# Reading a minibinder's interface with a NUDIX hydrolase

A tryptophan on a loop, with an arginine a few residues away, marks this site on a NUDIX hydrolase from Streptomyces. A 73-residue minibinder lays two helices across the surrounding loops and strands.

Target sequence: MPDRRREGPGGLTSVPADPAHGPEQPFVGSPRTTRYRLRLGAWGIWVELTASASVGAGVPVTGERVADGVWLDVSPVLAHPPSDRRGKRLTAGEAAWLRRGLALAGPALAARGPCAHTLVTVDRVLFPEADFQPEGLAAALLRWAEEEFGLAPHPVRAHFDRGANRYVFRWPAGQGRLTRP

Starting binder: QGPDGRITPAQRAALEAKLALVRRLQRRVARDTAALRRRGGGRPADRDEARELRFLKNVLAEDERLLLQLLAQ

Backbone model:
Amino acid sequence: MPDRRREGPGGLTSVPADPAHGPEQPFVGSPRTTRYRLRLGAWGIWVELTASASVGAGVPVTGERVADGVWLDVSPVLAHPPSDRRGKRLTAGEAAWLRRGLALAGPALAARGPCAHTLVTVDRVLFPEADFQPEGLAAALLRWAEEEFGLAPHPVRAHFDRGANRYVFRWPAGQGRLTRP
Amino acid sequence: QGPDGRITPAQRAALEAKLALVRRLQRRVARDTAALRRRGGGRPADRDEARELRFLKNVLAEDERLLLQLLAQ
């Protein structure tokens, strides 16, 4: 359960006050692991991603802004020890796909509490090198955010291009709201 | 695929490159599995690694099987 941990950094709890407020309460969520999988024949994408969120009124002191009120810290995966085979050290280019994925959830996250700041820290990413495209990182973190915050699924689509032997992703534009066709 | 439903030379080259990658990764998993067995595997981190190595072994074995089927056409 992602919000059962109360002991993380900045583990402040707001007193619920006036029903007219309705904004996101400060909290630090437990780590959540999300798996993103596609497979057609011998060509697959498999990404396992572990991340956690903290939500508070103050601007986070770590991470970078990826959308209004949404911050991402990818330093753990950029610094992953190469000798630890339980995870992958990402390149900056690969980490850019994590930023793109979280940014797609940005409007929905902002709508939950426009005065709140959400920091997502990506603790570990694992994938078989033979079953990987960097777009899978964006899709995995987007799904992670949807699971963590109970968002409606983003209408992202993927199909396999047999001429190129790779998946092609389409990321329908978000305009500050969740869309469910 | 080519006009007769057979794989083209470019497709064959791509499949062969992926098979070489899969086999390189299988050797790494085998090495890491042997090292883990030498340590005894009783620590919590060792159990997590064993789970992940079994997963990788199974995925790579399926990849190899499917690649060999495609290359046999």

All structures here are computational predictions, and the outcomes come from scoring their interfaces, not from measurement.

## Helix 2 and the edge of the site

What happens when the starting binder takes D48→Q and L60→I, both on helix 2?

The pair is predicted to be advantageous and becomes the best design so far. Binder D48 has no steady partner, whereas Q48 grazes target R86, and position 60 trades a faint contact with target A130 for one with D131. Elsewhere, binder V59 gains a backbone hydrogen bond with target R39, binder E62 meets the same arginine, and binder D63 settles against target W43, while binder E52 leaves target L126. Helix 2 may sit more snugly, but neither mutation can be credited alone.

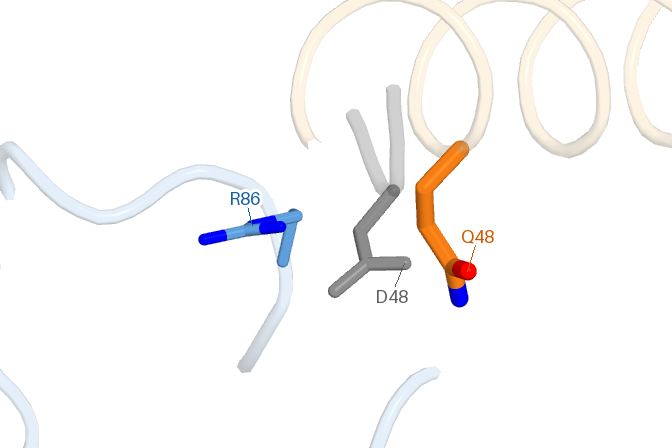
Binder D48→Q beside target R86, with the old side chain gray, the new one orange and target residues blue. These views use one predicted model apiece and draw its polar contacts as dashes; the text counts only contacts that most of the models share.

Does Q48→E make a difference?

It is predicted to be tolerated, with no clear gain, so Q48 stays. The glutamate brushes target R124 in place of R86. Binder E52 gains a salt bridge to target R124, and binder V59 reaches target W46, yet these additions leave the ranking about the same.

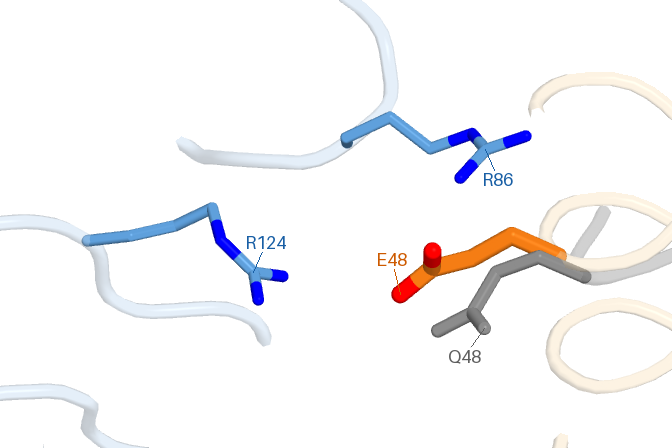
Binder Q48→E with target R86 and R124.

What about E52→D on helix 2, together with Q73→W at the binder's C-terminus?

This design is about level by the score and is not kept. D52 forms a salt bridge with target R124 and rests against L126 but, like E52, lies near the negative charge of target E48. Position 73 finds no lasting partner either way. New packing around target R85 and R86 may be offset by the loss of the hydrogen bond between binder V59 and target R39.

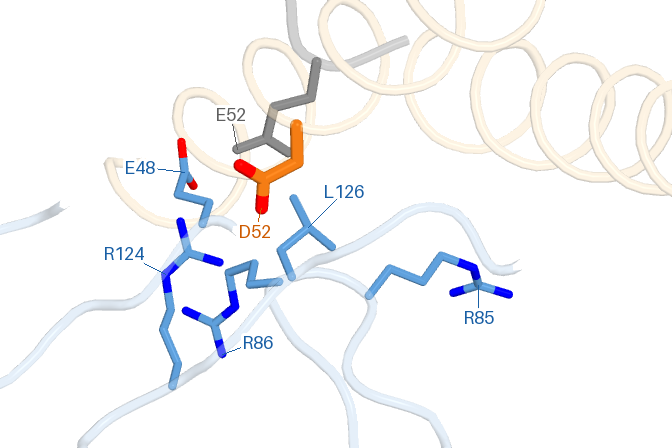
Binder E52→D among target E48, R85, R86, R124 and L126.

## Helix 2 opposite target R39 and R162

How does the binder fare with D63→R?

The mutation is predicted to be severely damaging and is dropped. Binder D63 forms a salt bridge with target R39 and lies against W43, although the target's acidic D131 is close. With arginine, the binder cannot be placed reliably. A long, positive side chain facing target R39 is a plausible cause.

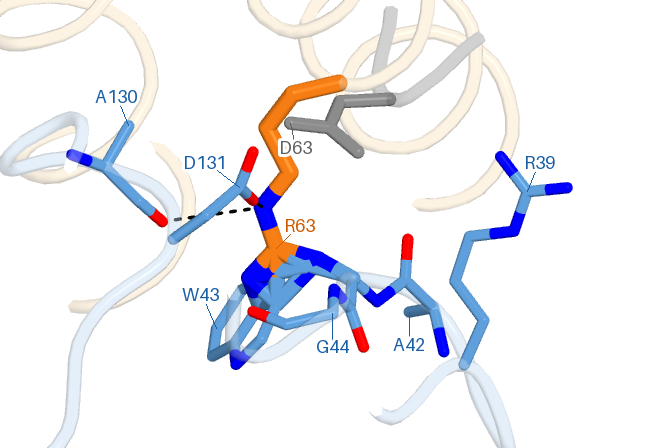
Binder D63→R with target R39, W43 and D131.

What does a neutral side chain do there, as in D63→N?

This design is expected to be a far weaker binder, so D63 remains. No dependable bound arrangement emerges. Asparagine is nearly the size of aspartate but cannot form the salt bridge to target R39, which suggests that the charge matters.

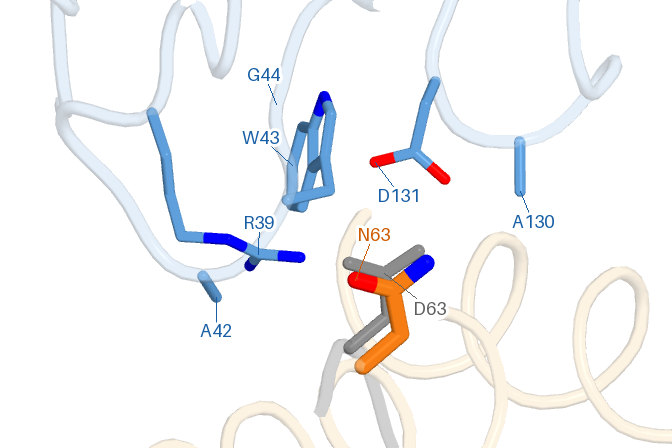
Binder D63→N, laid onto the earlier design's pose, near target R39, W43 and D131.

Two turns farther along helix 2, what comes of L70→E?

The result is superior by the score, and E70 joins the best design so far. Leucine only skims target A42, while glutamate makes a salt bridge with target R162. Binder Q11 also meets target G163, though binder L15 and L67 lose touch with target W43. The gain probably comes from giving an underused position a charged partner.

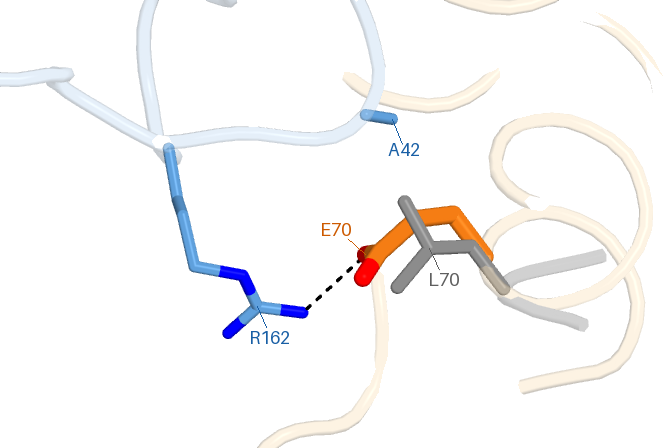
Binder L70→E with target A42 and R162.

With E70 in place, how does D63→E compare?

It is expected to hurt badly and is not carried forward. The model gives no trustworthy placement for the binder. Glutamate keeps the charge that pairs with target R39 but is one carbon longer, so the space beside target W43 appears to constrain length too.

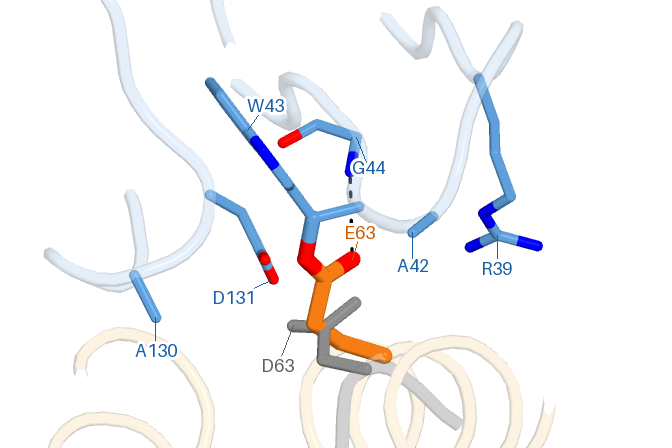
Binder D63→E beside target R39, W43 and D131.

What follows from combining Q48→E with D63→K?

The combination is far inferior by the score and is set aside. Position 48 still grazes target R86. K63 gives up the contacts with target R39 and W43, instead forming a salt bridge with D131, touching A130 and hydrogen bonding to the backbone of A42. The binder shifts, and its Q11 leaves target G163. Since Q48→E alone is tolerated in an earlier design, lysine is the likelier cause, its new salt bridge apparently no substitute for the old one.

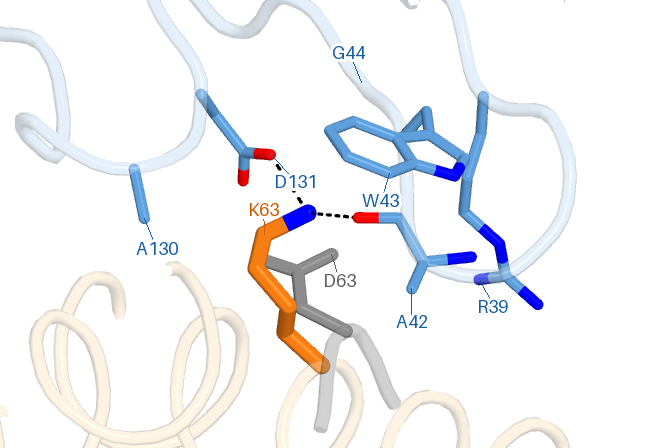
Binder D63→K among target R39, A42, W43, A130 and D131.

## The binder's N-terminal region and the target's W43 loop

On helix 1, what is the effect of A14→D?

The mutation is predicted to be tolerated, and the best design so far keeps A14. Both side chains rest against target N165, and the added charge finds no salt bridge, which may explain the even result.

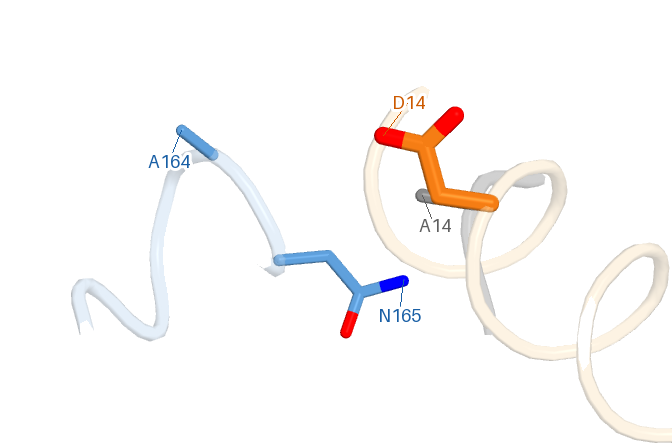
Binder A14→D next to target A164 and N165.

How does G5→W, in the binder's opening loop, fare alongside D63→Y?

Together they are predicted to be highly damaging, and neither is kept. G5 has no regular target contact, and the variant's placement is too uncertain to assign new ones. Losing the salt bridge from binder D63 to target R39 could account for the result, though the tryptophan's share is unknown.

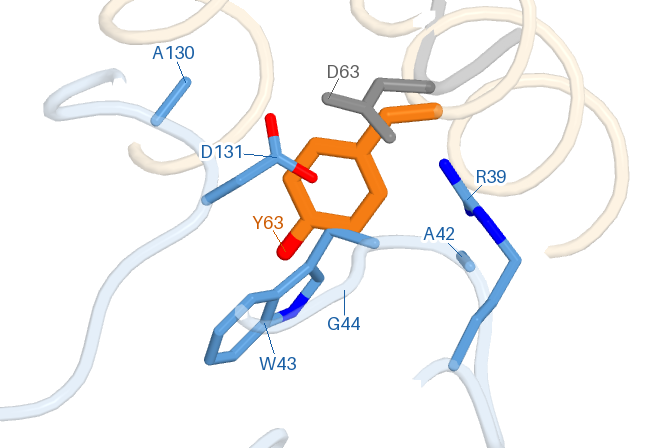
Binder D63→Y with target R39, W43 and D131.

What does D63→R do now that the binder carries E70?

Again a much weaker binder is expected, and D63 stays. There is still no reliable model of the complex, so a glutamate able to reach target R162 does not seem to compensate for losing aspartate's fit against target R39 and W43.

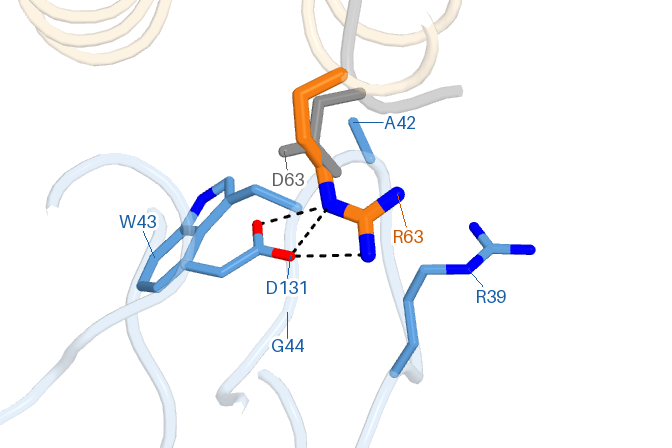
Binder D63→R near target R39, A42, W43, G44 and D131.

## Around the target's P128–D131 loop

What happens with I60→Y in the middle of helix 2?

It is expected to help, and this becomes the best design so far. Isoleucine hardly reaches target D131, whereas tyrosine lies against target P128 and A130 and hydrogen bonds to the backbone of E129. Binder L25 moves from target P128 to E129 and A130, and binder E49 gains a salt bridge with target R85. A broad ring with a polar tip probably suits this loop's small nonpolar side chains and accessible backbone.

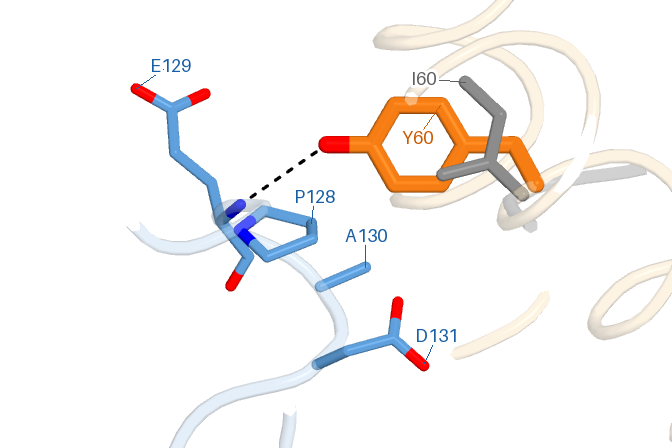
Binder I60→Y with target P128, E129, A130 and D131.

Where does a design with Q1→N and Y60→D stand?

It is inferior by the score, so Q1 and Y60 are retained. At the binder's N-terminus, N1 makes a glancing contact with target R162 that Q1 lacks. D60 loses the tyrosine's packing and hydrogen bond and brings a negative charge near target D131, while binder V59 loses target P128. Position 60 likely explains the decline, although this design does not isolate it.

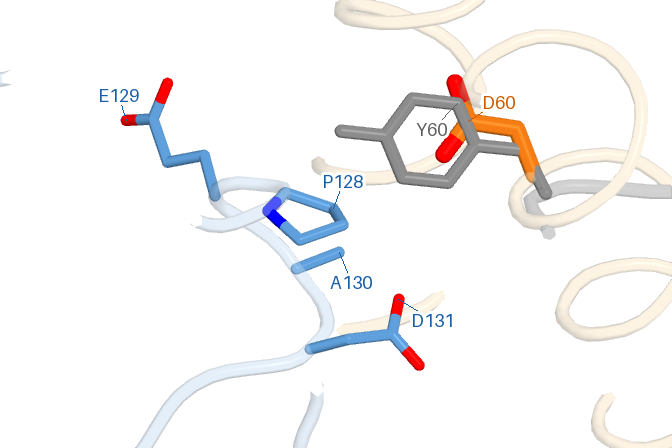
Binder Y60→D beside target P128, E129, A130 and D131.

What results from D32→G on helix 1 with V59→K on helix 2?

The pair is expected to hurt greatly and is discarded. Glycine removes a salt bridge to target R85 and generally destabilizes helices. Binder V59 nestles against target W46, P128 and D131; lysine keeps only D131, forming a salt bridge with it, and sits near the positive target R39. Binder D63 also loses target W43. Either mutation, or both, could be responsible.

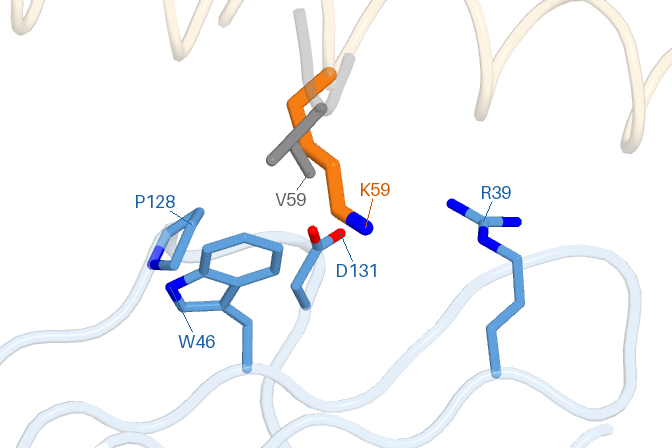
Binder V59→K among target R39, W46, P128 and D131.

How does the site respond to the binder mutation D63→F?

The mutation is predicted to be very damaging and is not adopted. The binder has no convincing docked position. Phenylalanine might in principle stack on target W43, but it is bulky and cannot form a salt bridge with R39, consistent with a need for a short acid.

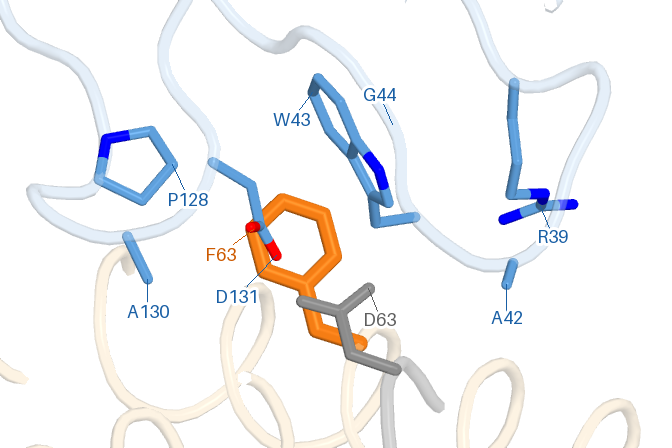
Binder D63→F with target R39, W43, P128 and D131.

## The whole interface

The best design overall carries D48→Q, L60→Y (by way of isoleucine) and L70→E, and is far superior to the start by the score.

Final binder: QGPDGRITPAQRAALEAKLALVRRLQRRVARDTAALRRRGGGRPADRQEARELRFLKNVYAEDERLLLQELAQ

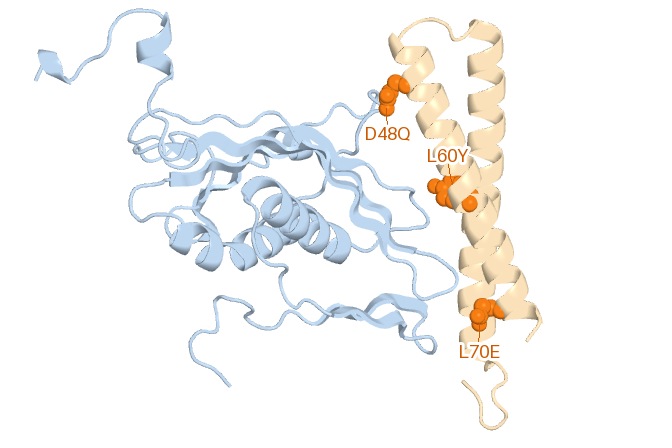
The final complex, with the target pale blue, the binder pale orange and side chains that differ from the start as orange spheres.

The predictions favor, above all, aspartate at binder position 63, paired with target R39 and tucked against W43. They also favor tyrosine at 60 for the target's P128–A130 stretch and glutamate at 70 for target R162. Nonpolar binder residues line the modelled interface: F55, L56 and V59 cover the target's W46 and P128 patch, and L66 and L67 meet target A42. Binder R28 pairs with target E129, and binder D32 and E49 with target R85, though none of these supporting residues is tested alone.

Binder positions 14, 48, 52 and 73 appear more forgiving. The predictions argue against changing the charge or length of D63 and, less certainly because the mutations come in pairs, against an acid at 60, lysine at 59 or glycine at 32.